A glutamate on a helix of bacterial muconolactone Delta-isomerase lies at the heart of the site where a nanobody is modelled to sit. All structures and effects on binding here are computed, reflecting a prediction's assessment of the interface rather than a measurement.

Target: MSALHEFLVNIEIHWPRDLGDETIRRLSVDERAMAAELGAAGRLVRMWRVPGRRENWGLWRARDATELHETLSTLPVWPYMRVTVHPLAEHPVDPERQSERAGNRESRA

Starting nanobody: EVQLVESGGGVVQPGGSLRLSCVASRIDISTFNMAWYRQTPGNQRDWLATIAPKGTTFYADSVKGRFTVSRDNAKNTVYLQMNSLRPEDTALYYCRDYGYSYWGQGTLVTVSS

A model of the two together, with the target as the first chain:
């Protein structure tokens, strides 16, 4: 299995004033579908809403920063996103990594 | 109106291969993510693969290593190369555009002897 690194990503959505409501709804539907696909592909691990704001935090996995950027730039709402990325390193006492090693993650081929 | 037309489905034995095509009209797919889904009776559509305008691809675990999505923007076409087919791959296969959220009518793939 190739190594994936984790990134904590903050995304704010800023719609232009002249973008129509139907376009926003359509983009939002496609964005949700794309996010579900990235989740199924093991690339978007978790997301959290920031209450009261058009803003989320997500835990993302990618081979490197270049792949992460390419992935984020494919999102339907990319032109309207403000993105902050925090690369994360493995922590030796992370309880979730022990659970992942014991769990059902795919191993190296 | 936007149309997506899938083709290339058929009957194939286990271990065989098929190549599906999705030809788009009335939309230039070169700027949109495109995806393949499949559906078996009584179930939701399952996502299989997505290809971005620049060629980045994502796959569901169930097909990774066996299926390859590609695009030919000059032909306004997306392909799904399916290798090492299994009976559980039997389904109606759809393509989807993320520009207008249209679906094709589907092409049937049957994997059996």

Numbering is sequential along each chain, with no antibody scheme. The glutamate, target E37, initially hydrogen-bonds to binder Y37, W47, T50 and Y98. Nearby, target D30 forms a salt bridge with binder R96. Each candidate makes one swap in the best design so far and is compared with it.

## Candidate 1

Q: What does Y59->H do in CDR2?

A: It ranks worse and is dropped. Tyrosine and histidine both just graze target A41, and binder N33 gains contact with target T74, so the contacts don't explain the decline.

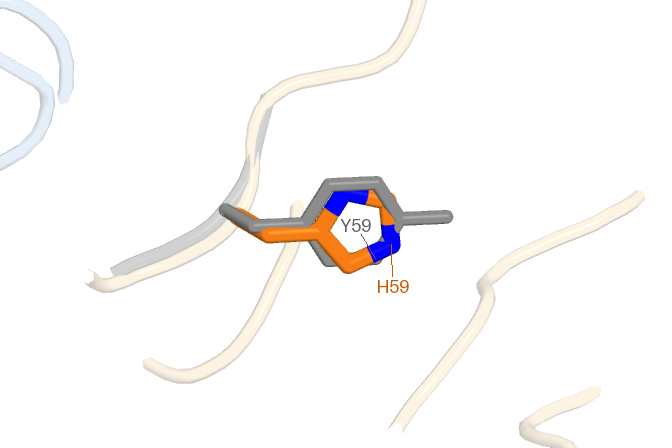
Y59->H, with no target residue near enough to draw; close-ups show the old side chain in gray, the new in orange and target residues in blue. Each close-up shows one of several predicted models, with close polar atoms joined by dashes; a bond that most other predictions lack is treated as absent in the text.

## Candidate 2

Q: How does Y98->D fare in CDR3?

A: Predicted binding is far weaker. The tyrosine lies against target D30 and E37 and hydrogen-bonds to E37, whereas the variant cannot be placed reliably. Aspartate removes the ring and would probably be repelled by both acids.

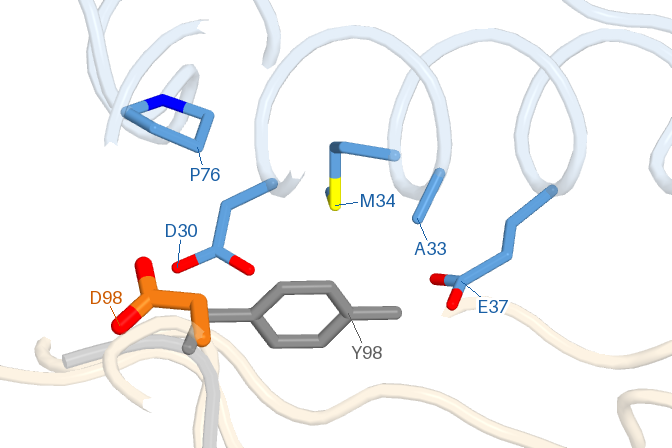
Y98->D, laid onto the earlier pose, with target D30, A33, M34 and E37.

## Candidate 3

Q: What about the opposite charge, Y98->K?

A: This ranks worse, and the binder's placement is uncertain. Lysine could pair with target D30 or E37, but charge apparently cannot replace a flat ring with a hydrogen-bonding tip.

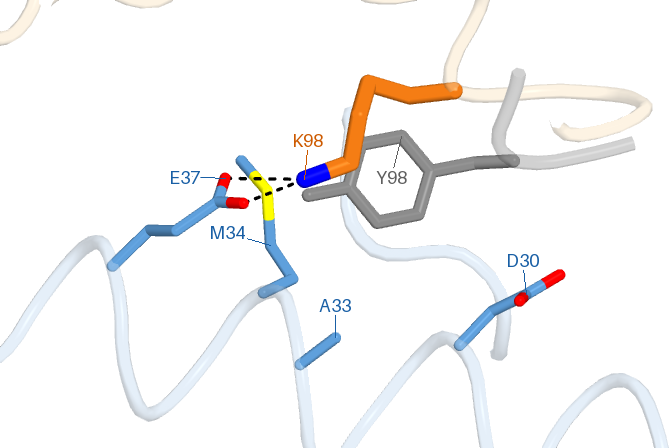
Y98->K with target D30, A33, M34 and E37.

## Candidate 4

Q: What follows from G99->L in CDR3?

A: The swap is expected to hurt. The glycine's backbone hydrogen-bonds to target R26, and with leucine no dependable arrangement emerges. A side chain may crowd this spot or restrict the loop's shape.

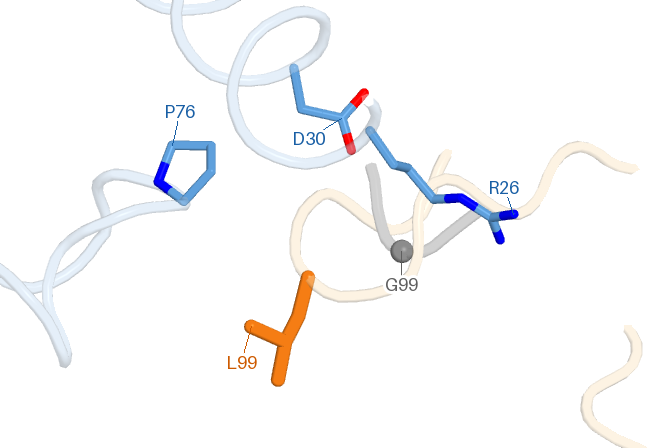
G99->L with target R26, D30 and P76.

## Candidate 5

Q: How does F58->S rank in CDR2?

A: Far worse. Phenylalanine rests against target L38 and T71, while the serine variant has no trustworthy placement. A small polar side chain probably leaves that largely nonpolar patch uncovered.

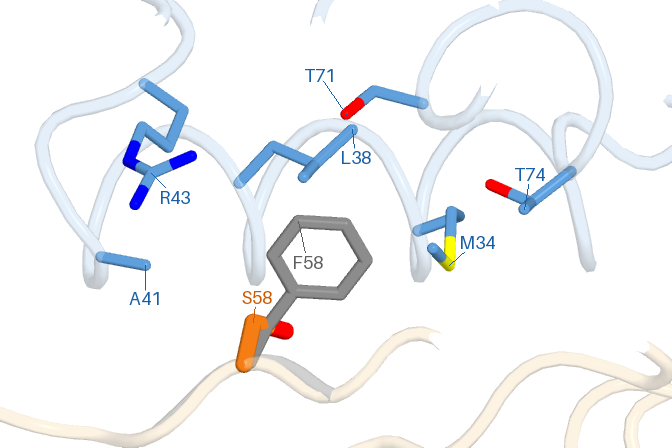
F58->S, laid onto the earlier pose, with target L38, A41, R43 and T71.

## Candidate 6

Q: What happens with N33->F in CDR1?

A: The predicted effect is negative. Asparagine touches target M34 and hydrogen-bonds to the backbone of T74. With phenylalanine the complex is uncertain, perhaps because the ring is too bulky.

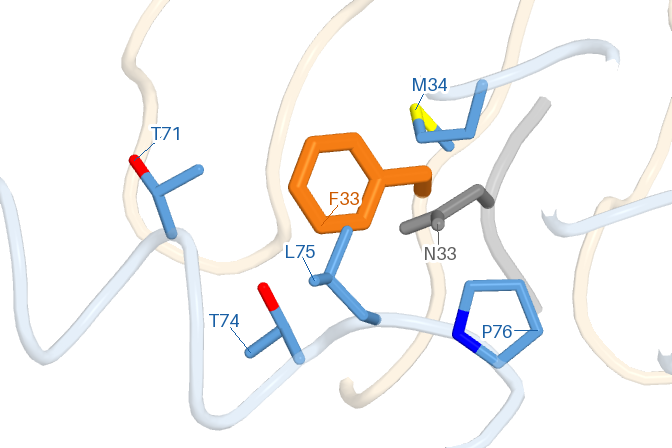
N33->F with target M34, T74 and P76.

## Candidate 7

Q: How does G99->N compare in CDR3?

A: It is predicted to bind more weakly. Asparagine only brushes target R26, L27 and D30, and the backbone hydrogen bond to R26 disappears. New contacts from binder N33 to target T74 and binder Y98 to target A33 apparently don't compensate.

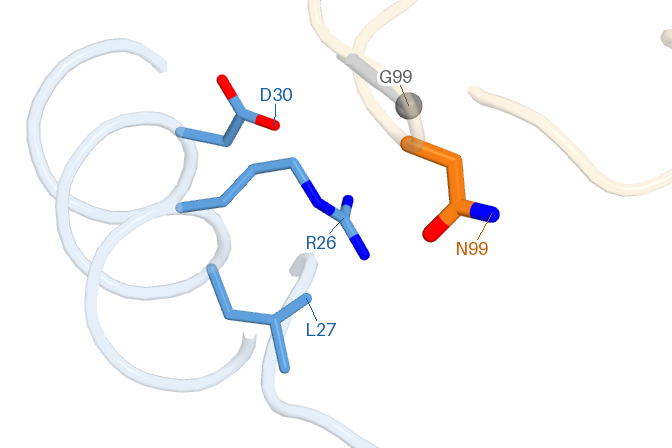
G99->N with target R26, L27 and D30.

## Candidate 8

Q: What does K54->L do in CDR2?

A: It ranks far worse, leaving the binder's position in doubt. The lysine has no consistent target contact here, so the contacts offer no explanation. Its positive charge may suit this acidic site.

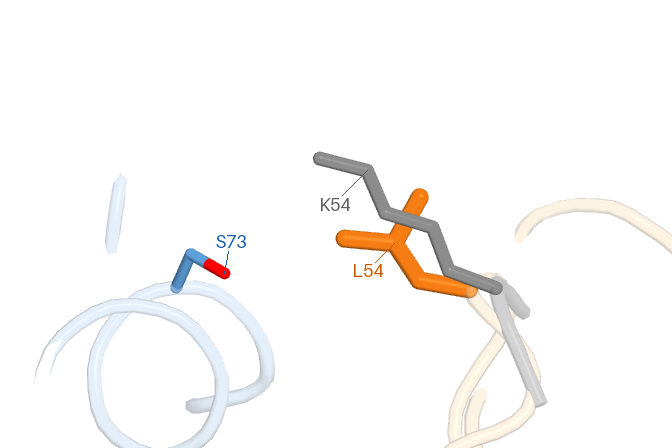
K54->L, laid onto the earlier pose, with target S73.

## Candidate 9

Q: What comes of Y98->V in CDR3?

A: The predicted effect is strongly negative, with no reliable placement. Valine is nonpolar but probably too short to cover target D30 and E37 as tyrosine does, and it has no hydroxyl to offer E37.

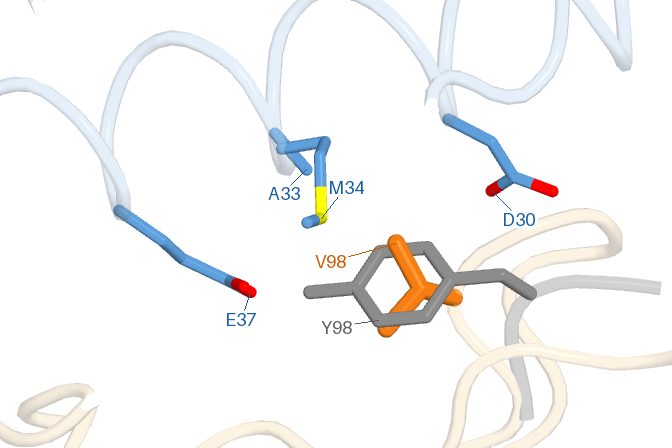
Y98->V, laid onto the earlier pose, with target D30, A33, M34 and E37.

## Candidate 10

Q: And Y98->T?

A: Predicted binding is much weaker, and the complex is unresolved. Threonine has a hydroxyl, but so near the backbone that it likely cannot reproduce tyrosine's bond to target E37.

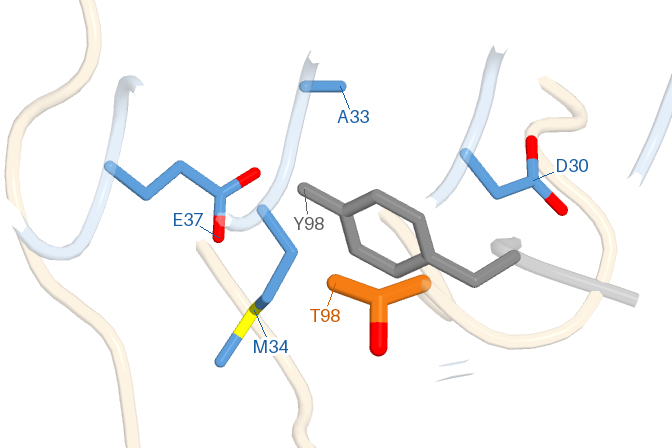
Y98->T with target D30, A33, M34 and E37.

## Candidate 11

Q: How does T57->G fare in CDR2?

A: It ranks better and becomes the best design so far. Neither residue contacts the target consistently, but binder P53 now rests against target T74. Glycine's flexibility may let the loop settle closer.

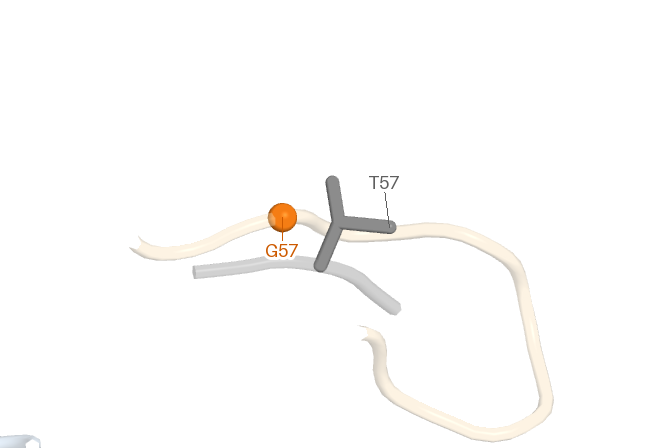
T57->G, with no target residue near enough to draw.

## Candidate 12

Q: What follows from A35->G in CDR1?

A: This is expected to hurt badly, so alanine stays. It only skims target E37, yet the glycine variant cannot be positioned with confidence. The methyl group may support the binder's own structure around that glutamate.

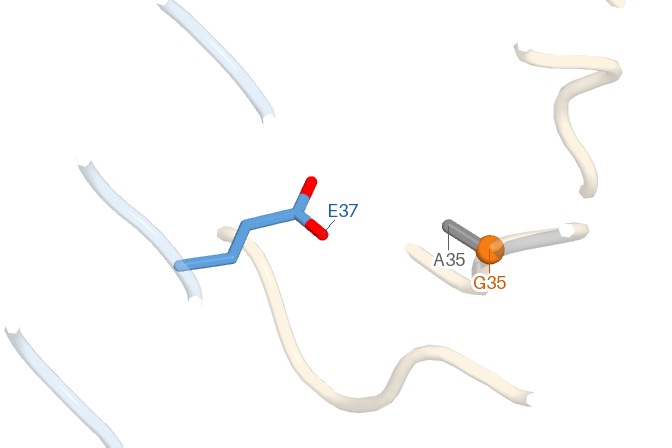
A35->G, laid onto the earlier pose, with target E37.

## Candidate 13

Q: What happens with A52->T in CDR2?

A: Predicted binding is stronger, and the swap joins T57->G. Alanine makes no lasting contact, whereas threonine lies against target E70 and hydrogen-bonds to it, as does binder T56 now. Hydroxyls are natural partners for a carboxylate, which plausibly explains the gain. Meanwhile, contact with target A41 shifts from binder F58 to W47.

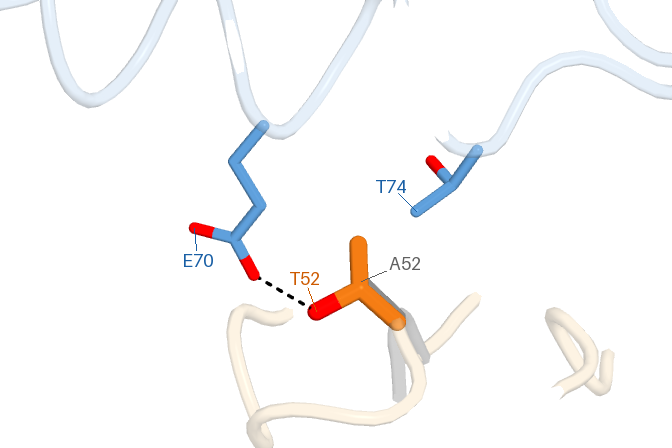
A52->T with target E70 and T74.

## Candidate 14

Q: How does Y98->Q rank in CDR3?

A: Far worse, with no dependable placement. Tyrosine by now covers target D30, A33, M34 and E37, still hydrogen-bonding to E37. Glutamine can donate a hydrogen bond but presumably lacks the breadth to cover that stretch of helix.

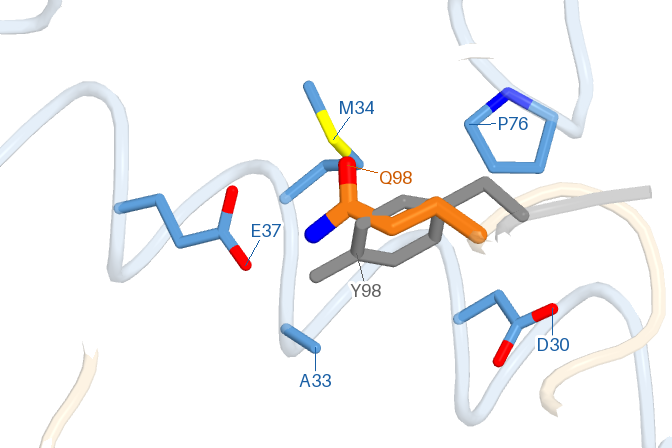
Y98->Q, laid onto the earlier pose, with target D30, A33, M34 and E37.

## Candidate 15

Q: What does G99->S do in CDR3?

A: It is predicted to bind far more weakly. The backbone bond to target R26 gives way to a glancing touch. Binder W47, T50 and T52 also lose their packing against target A41, M34 and E70, respectively. Since even serine costs so much, the loop probably needs glycine's backbone freedom.

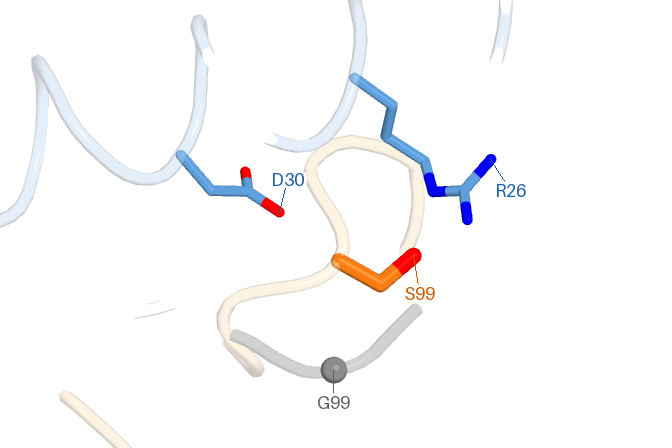
G99->S with target R26 and D30, the old binder laid onto the new pose.

## Candidate 16

Q: What comes of Y59->I in CDR2?

A: The predicted effect is negative. Tyrosine grazes target A40 and A41, and isoleucine only A41, a difference that explains little. Given the histidine result, tyrosine may mainly support the nanobody's own fold.

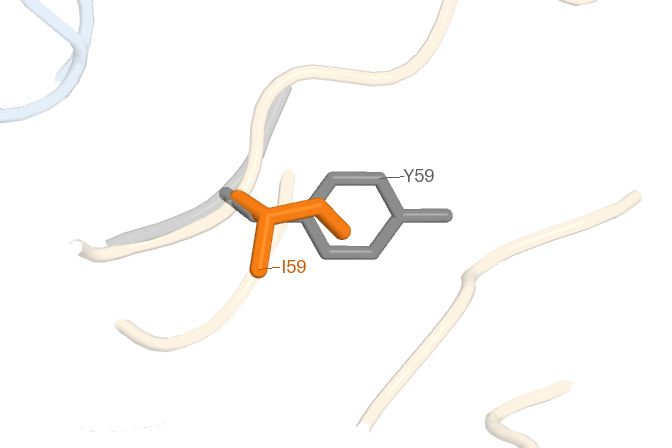
Y59->I, with no target residue near enough to draw.

## Candidate 17

Q: How does N33->A compare in CDR1?

A: It is expected to help, and is carried forward. Asparagine's packing against target M34 and its hydrogen bonds to T74 give way to light touches, and binder T50 loses contact with M34. However, binder T52 now reaches target T74. Together with the phenylalanine result, this suggests that making room matters more here than hydrogen bonding.

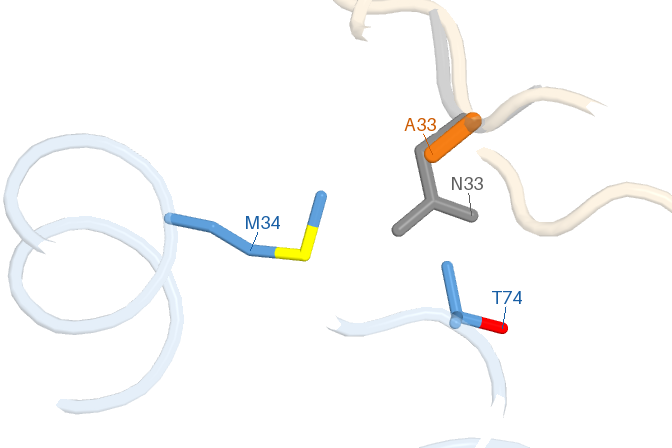
N33->A with target M34 and T74.

## Candidate 18

Q: What happens with Y98->N in CDR3?

A: It ranks far worse, and its placement is doubtful. The short amide probably can neither span target D30, A33, M34 and E37 nor match tyrosine's hydrogen bond to E37.

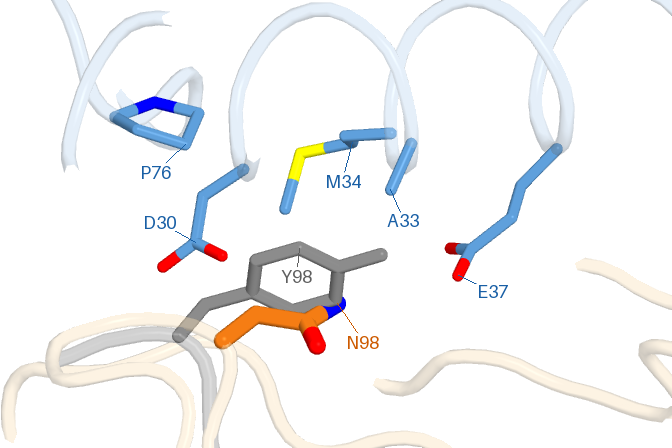
Y98->N, laid onto the earlier pose, with target D30, A33, M34 and E37.

## Candidate 19

Q: What does Y100->E do in CDR3?

A: Predicted binding is essentially unchanged, and tyrosine stays. Either residue only brushes target R26. Glutamate could in principle pair with that arginine, but no salt bridge appears.

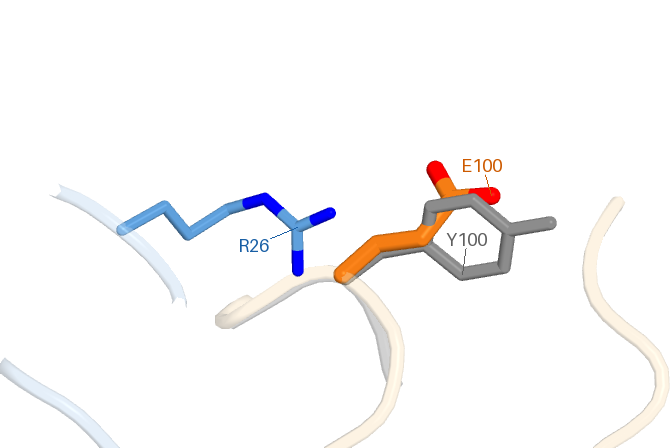
Y100->E with target R26.

## The resulting design

The overall best carries T57->G + A52->T + N33->A. It ranks far better than the start, and its interface is predicted with confidence.

Final nanobody: EVQLVESGGGVVQPGGSLRLSCVASRIDISTFAMAWYRQTPGNQRDWLATITPKGTGFYADSVKGRFTVSRDNAKNTVYLQMNSLRPEDTALYYCRDYGYSYWGQGTLVTVSS

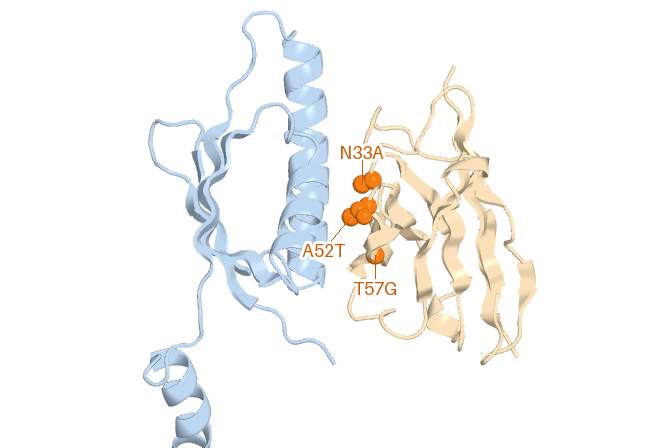
The final complex, with the target in pale blue, the binder in pale orange and side chains that differ from the start as orange spheres.

## What this target wants

The predictions favor neutral hydrogen-bond donors around the target's glutamates: binder Y37, W47, T50 and Y98 for E37, and binder T52 and T56 for E70. Target D30 pairs with binder R96 and S101, while target R26 bonds to binder S101 and the G99 backbone.

They also favor aromatic cover on the helices. Binder Y98 spans target D30 to E37, binder F58 covers target L38, R43 and T71, and binder W47 lies over target A40 and A41. Small residues at binder positions 33 and 57 appear to let T52 and P53 approach target T74.

In the binder, the predictions argue against replacing Y98 with charged, short or amide residues, shrinking F58 or A35, adding a side chain at G99, or putting a ring at position 33. They also favor keeping Y59, despite its faint contacts, and K54, which ends up against target E70.